A nanobody against glutathione-dependent formaldehyde-activating enzyme

The surface that this nanobody covers on its target, the glutathione-dependent formaldehyde-activating enzyme (GFA) from Alphaproteobacteria, combines largely nonpolar strand residues with a stretch of helix and several loops. All three of the binder's recognition loops (CDR1, CDR2 and CDR3) meet it, as does part of the framework.

Target sequence: MKSPMTGGCLCGAVRYEASGQPAMQGVCHCRNCQKQAGTAFSMIVGVPEAAVTVSGTPATYIDHGESGNEVRREFCATCGSPLFSKVAAMPGMVFIKAGTLDDTSGFAPAFQVWAKSRQDWIDLGAVPAFDTNPG

Starting binder sequence: EVQLLESGGGEVQPGGSLRLSCAASGFTIGIAIMSWYRQAPGKQREWVSVIWPNDVTGYAESVKGRFTISRDNAKNTLYLQMSSLRAEDTAVYYCAKVLFKGNLDFDFYWGQGTLVTVKP

Modelled complex:
């Protein structure tokens, strides 16, 4: 990944910059990812929160998963672009929707999770796939 | 039954090194998402490092370049090699198995923790 990673929402009202390299890059096929991202799967880049600088103010949807843990899903209030997820159980991490990066050519997912929900027409090749979570 | 047992904590001088270990049972560590967290007195538990499947690693900015996460699949054991230790690294360090419950809904199995004290 090019450093700093830069990106933003469709309309430009929210922009971000992340220093360093991603802590993780992955794909999630679960049904909630499909709905929240509005795509066949979600592409996620995980970075330390301290490495991220944001201009503009995203809106927040406060979500709770099956675990009961809070996930703050941030999106542009103007154009609707989903941008960040902040997980209360992992408060030092920010998970960026990789489709919002200015340069997407470096996205290289190390794994795909929740493949049991993968749409049949999707083939991510040799990317290691797990039916639900790894392990 | 998932169990995680940390060891290797202790007292160390600034600039010193320690290696923490986390013995895992009840699952195969080599394909799991594993992480280290720490909690300093009076503070919230904070993320330190993660190792993802295929051994991709990530680190909090405060420890990057000083700490190294690794695992030994034959021993089913996770490690955190800490070097250039500073007073602010003083904390109870926790090993965690991360459960990815879909759409970033994370849950955890936690170890009991091991104390690291870096003398002022």
């Amino acid at each position: 990944m090019k450093s700093p990673m830069t990106g933003g929402c469709l309309c430009g009202a929210v922009r971000y910059e992340a220093s360093g390299q991603p802590a993780m890059q992955g794909v999630c096929h679960c049904r909630n990812c499909q709905k929240q991202a509005g795509t066949a799967f979600s592409m996620i880049v995980g970075v330390p929160e301290a490495a991220v600088t944001v201009s503009g103010t995203p809106a927040t949807y406060i979500d709770h998963g099956e675990s009961g843990n809070e996930v703050r899903r941030e999106f542009c209030a103007t154009c609707g672009s989903p941008l960040f997820s902040k997980v209360a159980a992992m408060p030092g991490m920010v998970f960026i929707k990789a489709g919002t990066l200015d340069d997407t050519s470096g996205f290289a997912p190390a794994f795909q999770v929740w493949a049991k929900s993968r749409q049949d027409w999707i083939d991510l090749g040799a990317v290691p796939a797990f039916d639900t979570n790894p392990g | 039954e998932v169990q995680l047992l940390e060891s290797g904590g202790g007292e160390v001088q600034p600039g010193g090194s320690l290696r923490l270990s986390c013995a895992a049972s009840g699952f195969t560590i080599g394909i799991a998402i594993m992480s280290w967290y720490r909690q300093a007195p009076g503070k919230q538990r904070e993320w330190v490092s993660v190792i993802w499947p295929n051994d991709v690693t990530g680190y909090a900015e405060s420890v990057k370049g000083r700490f190294t996460i690794s695992r030994d699949n034959a021993k089913n054991t996770l490690y955190l090699q800490m070097s250039s230790l500073r007073a602010e690294d003083t904390a109870v360090y926790y090993c965690a198995k991360v459960l990815f419950k879909g759409n970033l809904d994370f849950d955890f199995y936690w170890g009991q923790g091991t104390l690291v004290t870096v003398k002022p």

Residues are numbered sequentially along each chain, not by an antibody scheme. The structures are computed predictions and the outcomes come from assessing their interfaces, so nothing here is measured. Each round mutates the template, the best design so far, and is compared with it.

Round 1 puts leucine in place of Gly102 and valine in place of Leu104, both in CDR3, and the variant ranks worse. Leu102 rests against the target's Cys30 and Trp114, which glycine only grazes, but the shorter Val104 loses leucine's contact with target strand residues Ile44 and Phe95. The loss may outweigh the gain, though the two mutations cannot be judged separately.

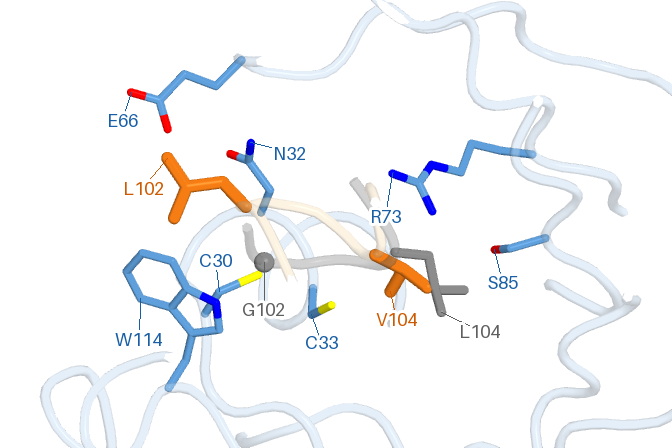
Leucine in place of Gly102 and valine in place of Leu104 near target Cys30, Arg73 and Trp114, with old side chains gray, new ones orange and target residues blue. Throughout, dashed lines are the polar contacts of just the one model drawn; only those that persist from model to model count as bonds in the text.

In round 2, leucine in place of Pro53 in CDR2 is predicted to be harmless, with no real gain. Leucine keeps proline's contacts with the target's Phe111 and Phe130 while losing Pro134, which suggests that another nonpolar side chain can serve these rings. The template keeps proline.

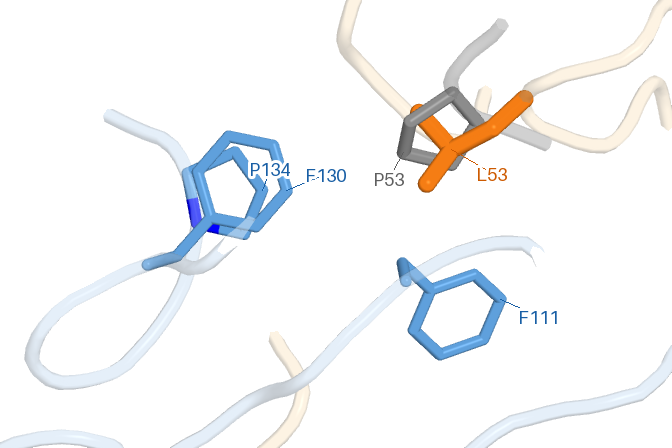
Leucine in place of Pro53, beside target Phe111, Phe130 and Pro134.

Serine in place of Ala32 in CDR1 and glutamate in place of Asp105 in CDR3 make the round 3 variant less likely to bind, by the model. Ser32 loses alanine's faint contact with the end of the target chain. The longer Glu105 still hydrogen-bonds to the backbone of target Glu66 and Ser67 and adds Gly65, but lacks aspartate's bond to the Ser67 side chain. The binder also shifts, and its Ile31 loses a backbone bond to target Gly135. Either mutation could be responsible.

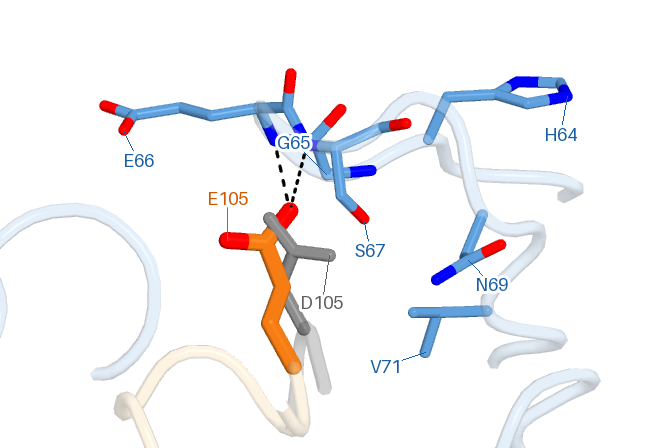
Glutamate in place of Asp105, beside target Gly65, Glu66 and Ser67.

With tryptophan in place of Phe100 in CDR3, round 4 ranks far better. Phenylalanine lies against the target's Cys28, Val113 and Trp114. Tryptophan keeps the first two contacts and the hydrogen bond from its own backbone to Trp114, and also reaches target Met24, Ile44, Phe111 and Asn133. Its larger ring probably covers this mostly nonpolar patch more completely. The variant becomes the template.

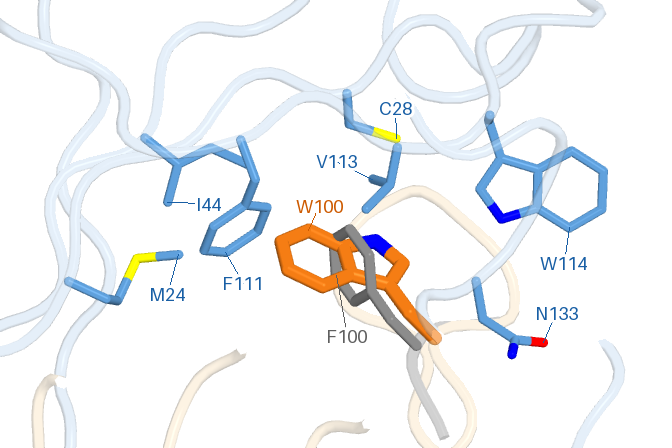
Tryptophan in place of Phe100, among target Met24, Cys28, Ile44, Phe111 and Val113.

Round 5 tries aspartate in place of Asn103 in CDR3, which is predicted to be very harmful. Both residues sit against the target's Asn32, Cys33 and Arg73, and the side-chain hydrogen bond to Arg73 becomes a salt bridge. These contacts do not explain the drop. Possibly, stripping water from a charged group costs more here than the salt bridge repays.

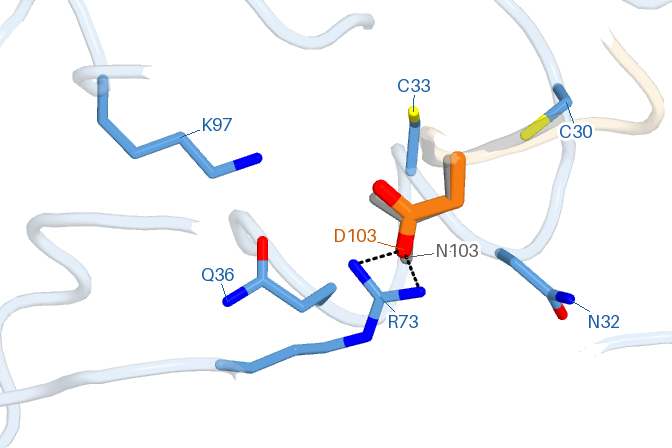
Aspartate in place of Asn103, near target Asn32, Cys33 and Arg73.

Valine in place of Trp52 in CDR2, together with histidine in place of Asn103, ranks far worse in round 6. The small valine retains target Met24 but trades Phe95 for Phe111. Histidine preserves the bonds to target Arg73 and adds one to the Asn32 backbone. In the binder's framework, Tyr37 and Trp47 lose their respective contacts with target Ala89 and Met90. The disturbance thus extends beyond the mutated sites, and neither mutation can be singled out.

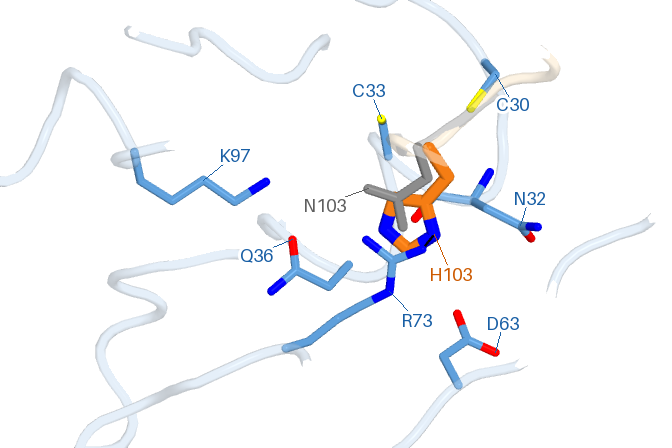
Histidine in place of Asn103, near target Asn32, Gln36 and Arg73.

In round 7, serine in place of Pro53 leaves the design less likely to bind, by the model. Proline nestles against the target's Phe111 and Pro134, whereas the small, polar serine hardly reaches them. Given that leucine is tolerated, the position seems to need nonpolar bulk more than proline's particular ring.

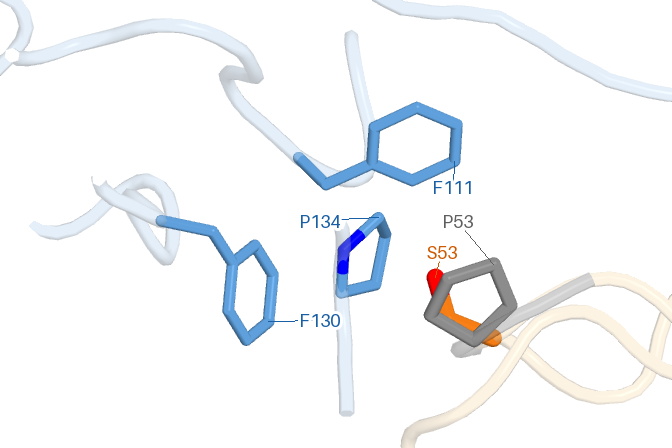
Serine in place of Pro53, beside target Phe111 and Pro134.

Round 8 brings glycine in place of Phe106 and leucine in place of Asp107, a CDR3 pair predicted to be very harmful. Phe106 covers the target's Val87 and Met90 and bonds through its backbone to Ser67 and Asn69. Glycine retains only glancing contact, while Leu107 touches target Ser67 much as aspartate does. Losing the ring and loosening the loop is a plausible cause, although the pairing leaves this unproven.

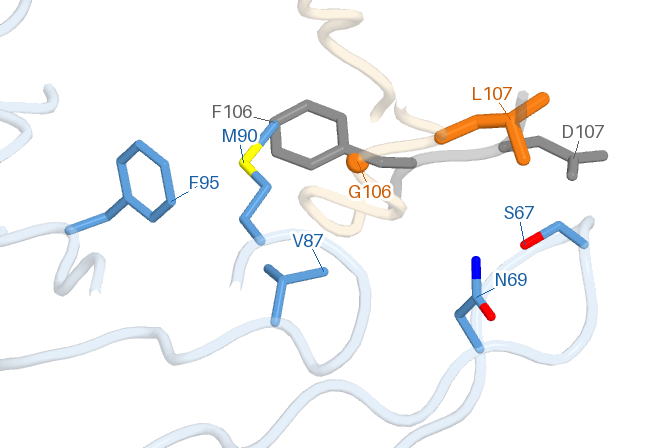
Glycine in place of Phe106 and leucine in place of Asp107, near target Ser67, Val87 and Met90.

Leucine in place of Pro53 returns in round 9 alongside tyrosine in place of Asn54, and the design ranks worse. Leucine keeps the target's Phe111 and Pro134 and adds Phe130, and tyrosine, like asparagine, meets target Ala110. Elsewhere, binder Ile31 parts from target Phe130, and binder Trp100 from target Cys28. Suspicion falls on the bulky tyrosine, but leucine's harmless result alone comes from an earlier template.

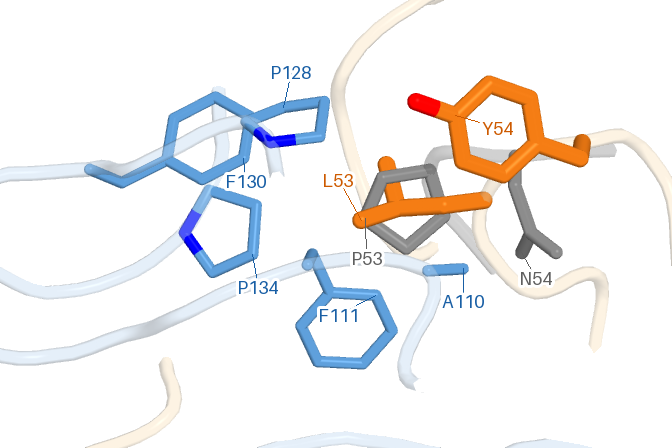
Leucine in place of Pro53 and tyrosine in place of Asn54, near target Ala110, Phe111 and Phe130.

Round 10 combines glycine in place of Val56 in CDR2 with histidine in place of Asp105, and by the model the result is more likely to bind. Glycine gives up most of valine's contact with target Ala23, but binder Trp52 now touches that residue and binder Asn54 bonds to its backbone. Histidine exchanges aspartate's bonds to target Glu66 and Ser67 for bonds to Asp63, Arg73 and the Asn69 backbone, while lying against Gly65 and Val71. A ring that can both donate and accept hydrogen bonds may suit this mix of charges, though the credit belongs to the pair. Both mutations enter the template.

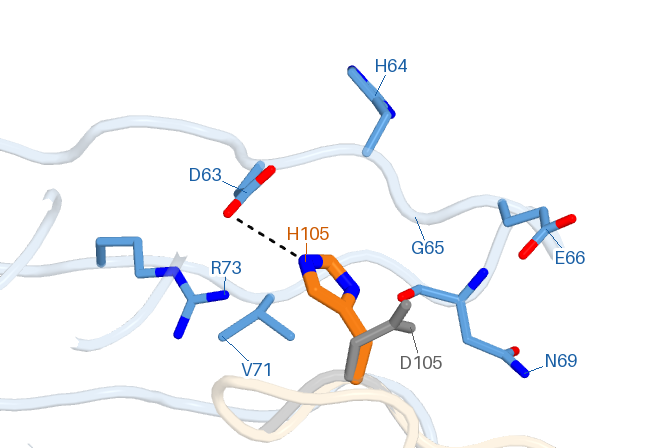
Histidine in place of Asp105, among target Asp63, Asn69, Val71 and Arg73.

Asparagine in place of Gly56 and aspartate in place of Asn103 are together predicted to be harmful in round 11. Asn56 makes fuller contact with target Ala23, while the binder's Trp52 and Asn54 lose theirs. Asp103 again forms a salt bridge with target Arg73, but also lies near the negative charge of target Asp63. Repulsion may contribute, in keeping with aspartate's poor showing alone.

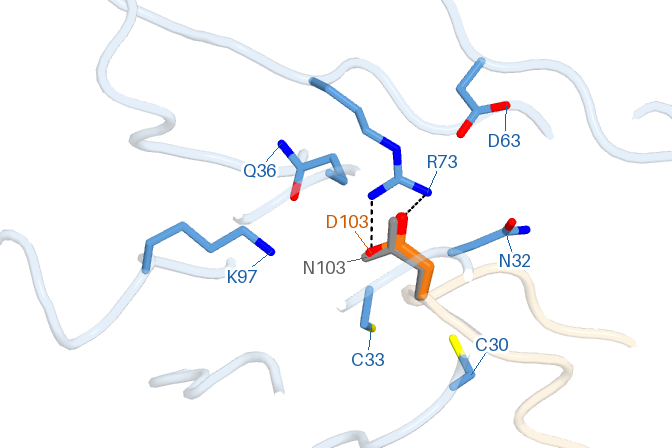
Aspartate in place of Asn103, near target Asn32, Asp63 and Arg73.

Round 12, with serine in place of Asp107, ranks about the same. In this template the aspartate only brushes target Ser67, and serine makes no lasting contact, so there appears to be little to lose. The template is unchanged.

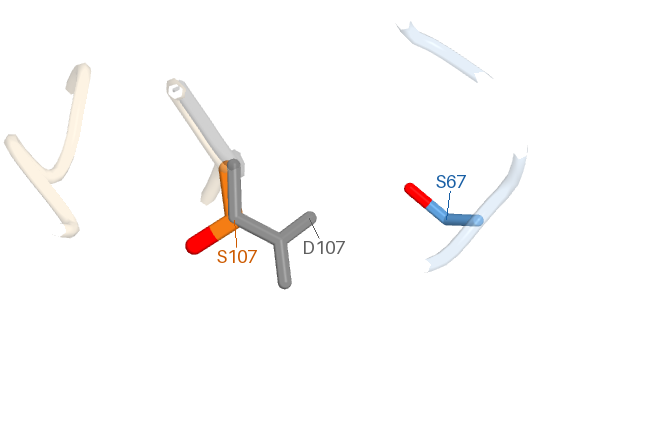
Serine in place of Asp107, near target Ser67.

With leucine in place of Trp52 and phenylalanine in place of Trp100, the round 13 variant is far less likely to bind, by the model. Trp52 spans the target's Ala23, Met24, Met90 and Phe95, whereas leucine meets only Phe111. Phe100 keeps target Phe111 and Val113 but loses Met24, Cys28 and Ile44, and framework contacts with target Ala89 and Met90 are lost too. Shrinking both side chains probably leaves the nonpolar surface poorly covered. Round 4 supports a role for position 100, while the share of position 52 is uncertain.

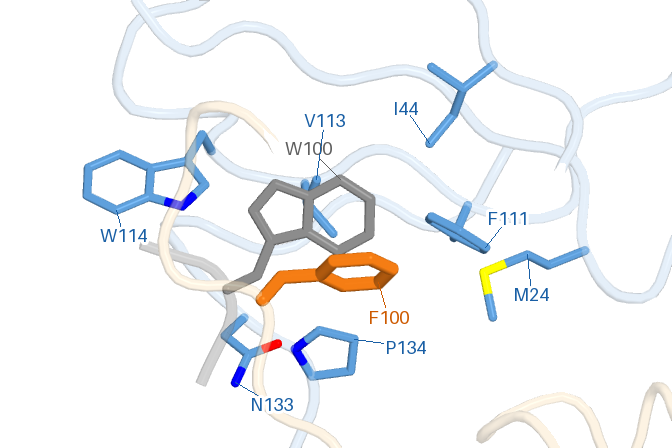
Phenylalanine in place of Trp100, among target Met24, Ile44, Phe111 and Val113.

In round 14, glutamate in place of Leu99 in CDR3 is predicted to be harmless, though no improvement. Leucine leans on target Asn133, which glutamate scarcely touches. That contact, on a loop near the end of the target chain, seems to matter little. Leucine stays in the template.

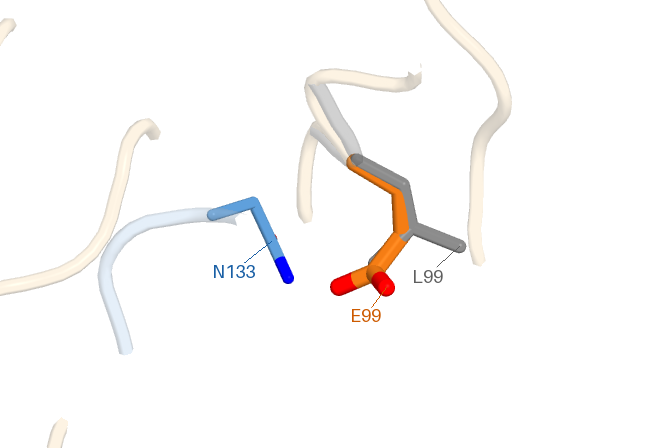
Glutamate in place of Leu99, beside target Asn133.

Glycine in place of Leu104 ranks worse in round 15. Contact with the target's Ile44 and Phe95 disappears, and the neighbouring binder residue Asn103 loses its packing against target Asn32 and Cys33 and its side-chain bond to Arg73. New contacts from binder His105 and Phe106 do not make up the difference. Leucine probably anchors this part of CDR3 by reaching nonpolar residues that both glycine and valine miss.

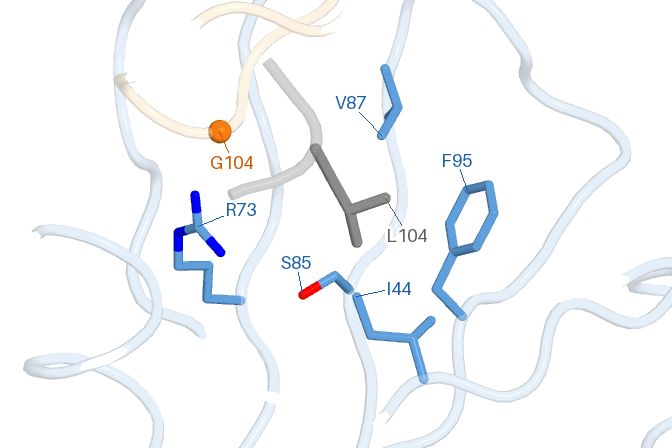
Glycine in place of Leu104, near target Ile44, Arg73 and Phe95.

The best design overall is the template from round 10, carrying glycine in place of Val56, tryptophan in place of Phe100 and histidine in place of Asp105. It ranks far better than the start, and its interface is predicted with confidence.

Final binder sequence: EVQLLESGGGEVQPGGSLRLSCAASGFTIGIAIMSWYRQAPGKQREWVSVIWPNDGTGYAESVKGRFTISRDNAKNTLYLQMSSLRAEDTAVYYCAKVLWKGNLHFDFYWGQGTLVTVKP

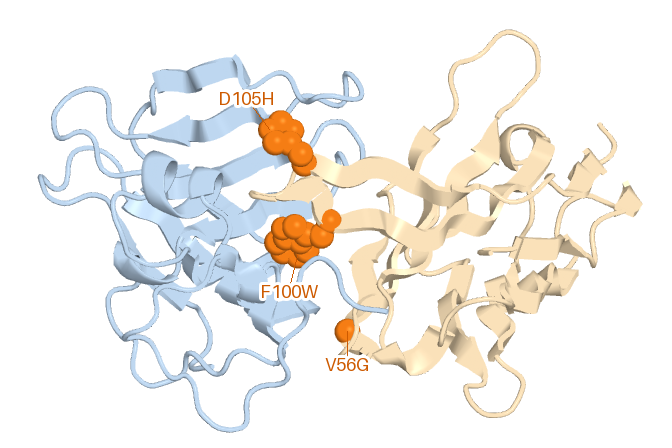
The whole final complex, with the target pale blue, the binder pale orange and the side chains that differ from the start as orange spheres.

Against this target, the predictions favor a CDR3 that covers the nonpolar strands with large side chains. The clearest case is binder Trp100, over target Met24, Cys28, Ile44, Phe111 and Val113, followed by Leu104, against target Ile44 and Phe95. Aromatic residues at binder positions 52 and 106 also appear to carry the interface, although that evidence comes from paired mutations. Position 53 does best with a nonpolar residue such as proline or leucine. Around target Asp63 and Arg73, the favored binder residues are a neutral Asn103 and His105, the latter tested only with Gly56 in CDR2. Positions 99 and 107 offer some freedom. The changes to avoid, by these predictions, are shrinking the nonpolar anchors, placing serine at 53, and placing aspartate at 103, even though it forms a salt bridge.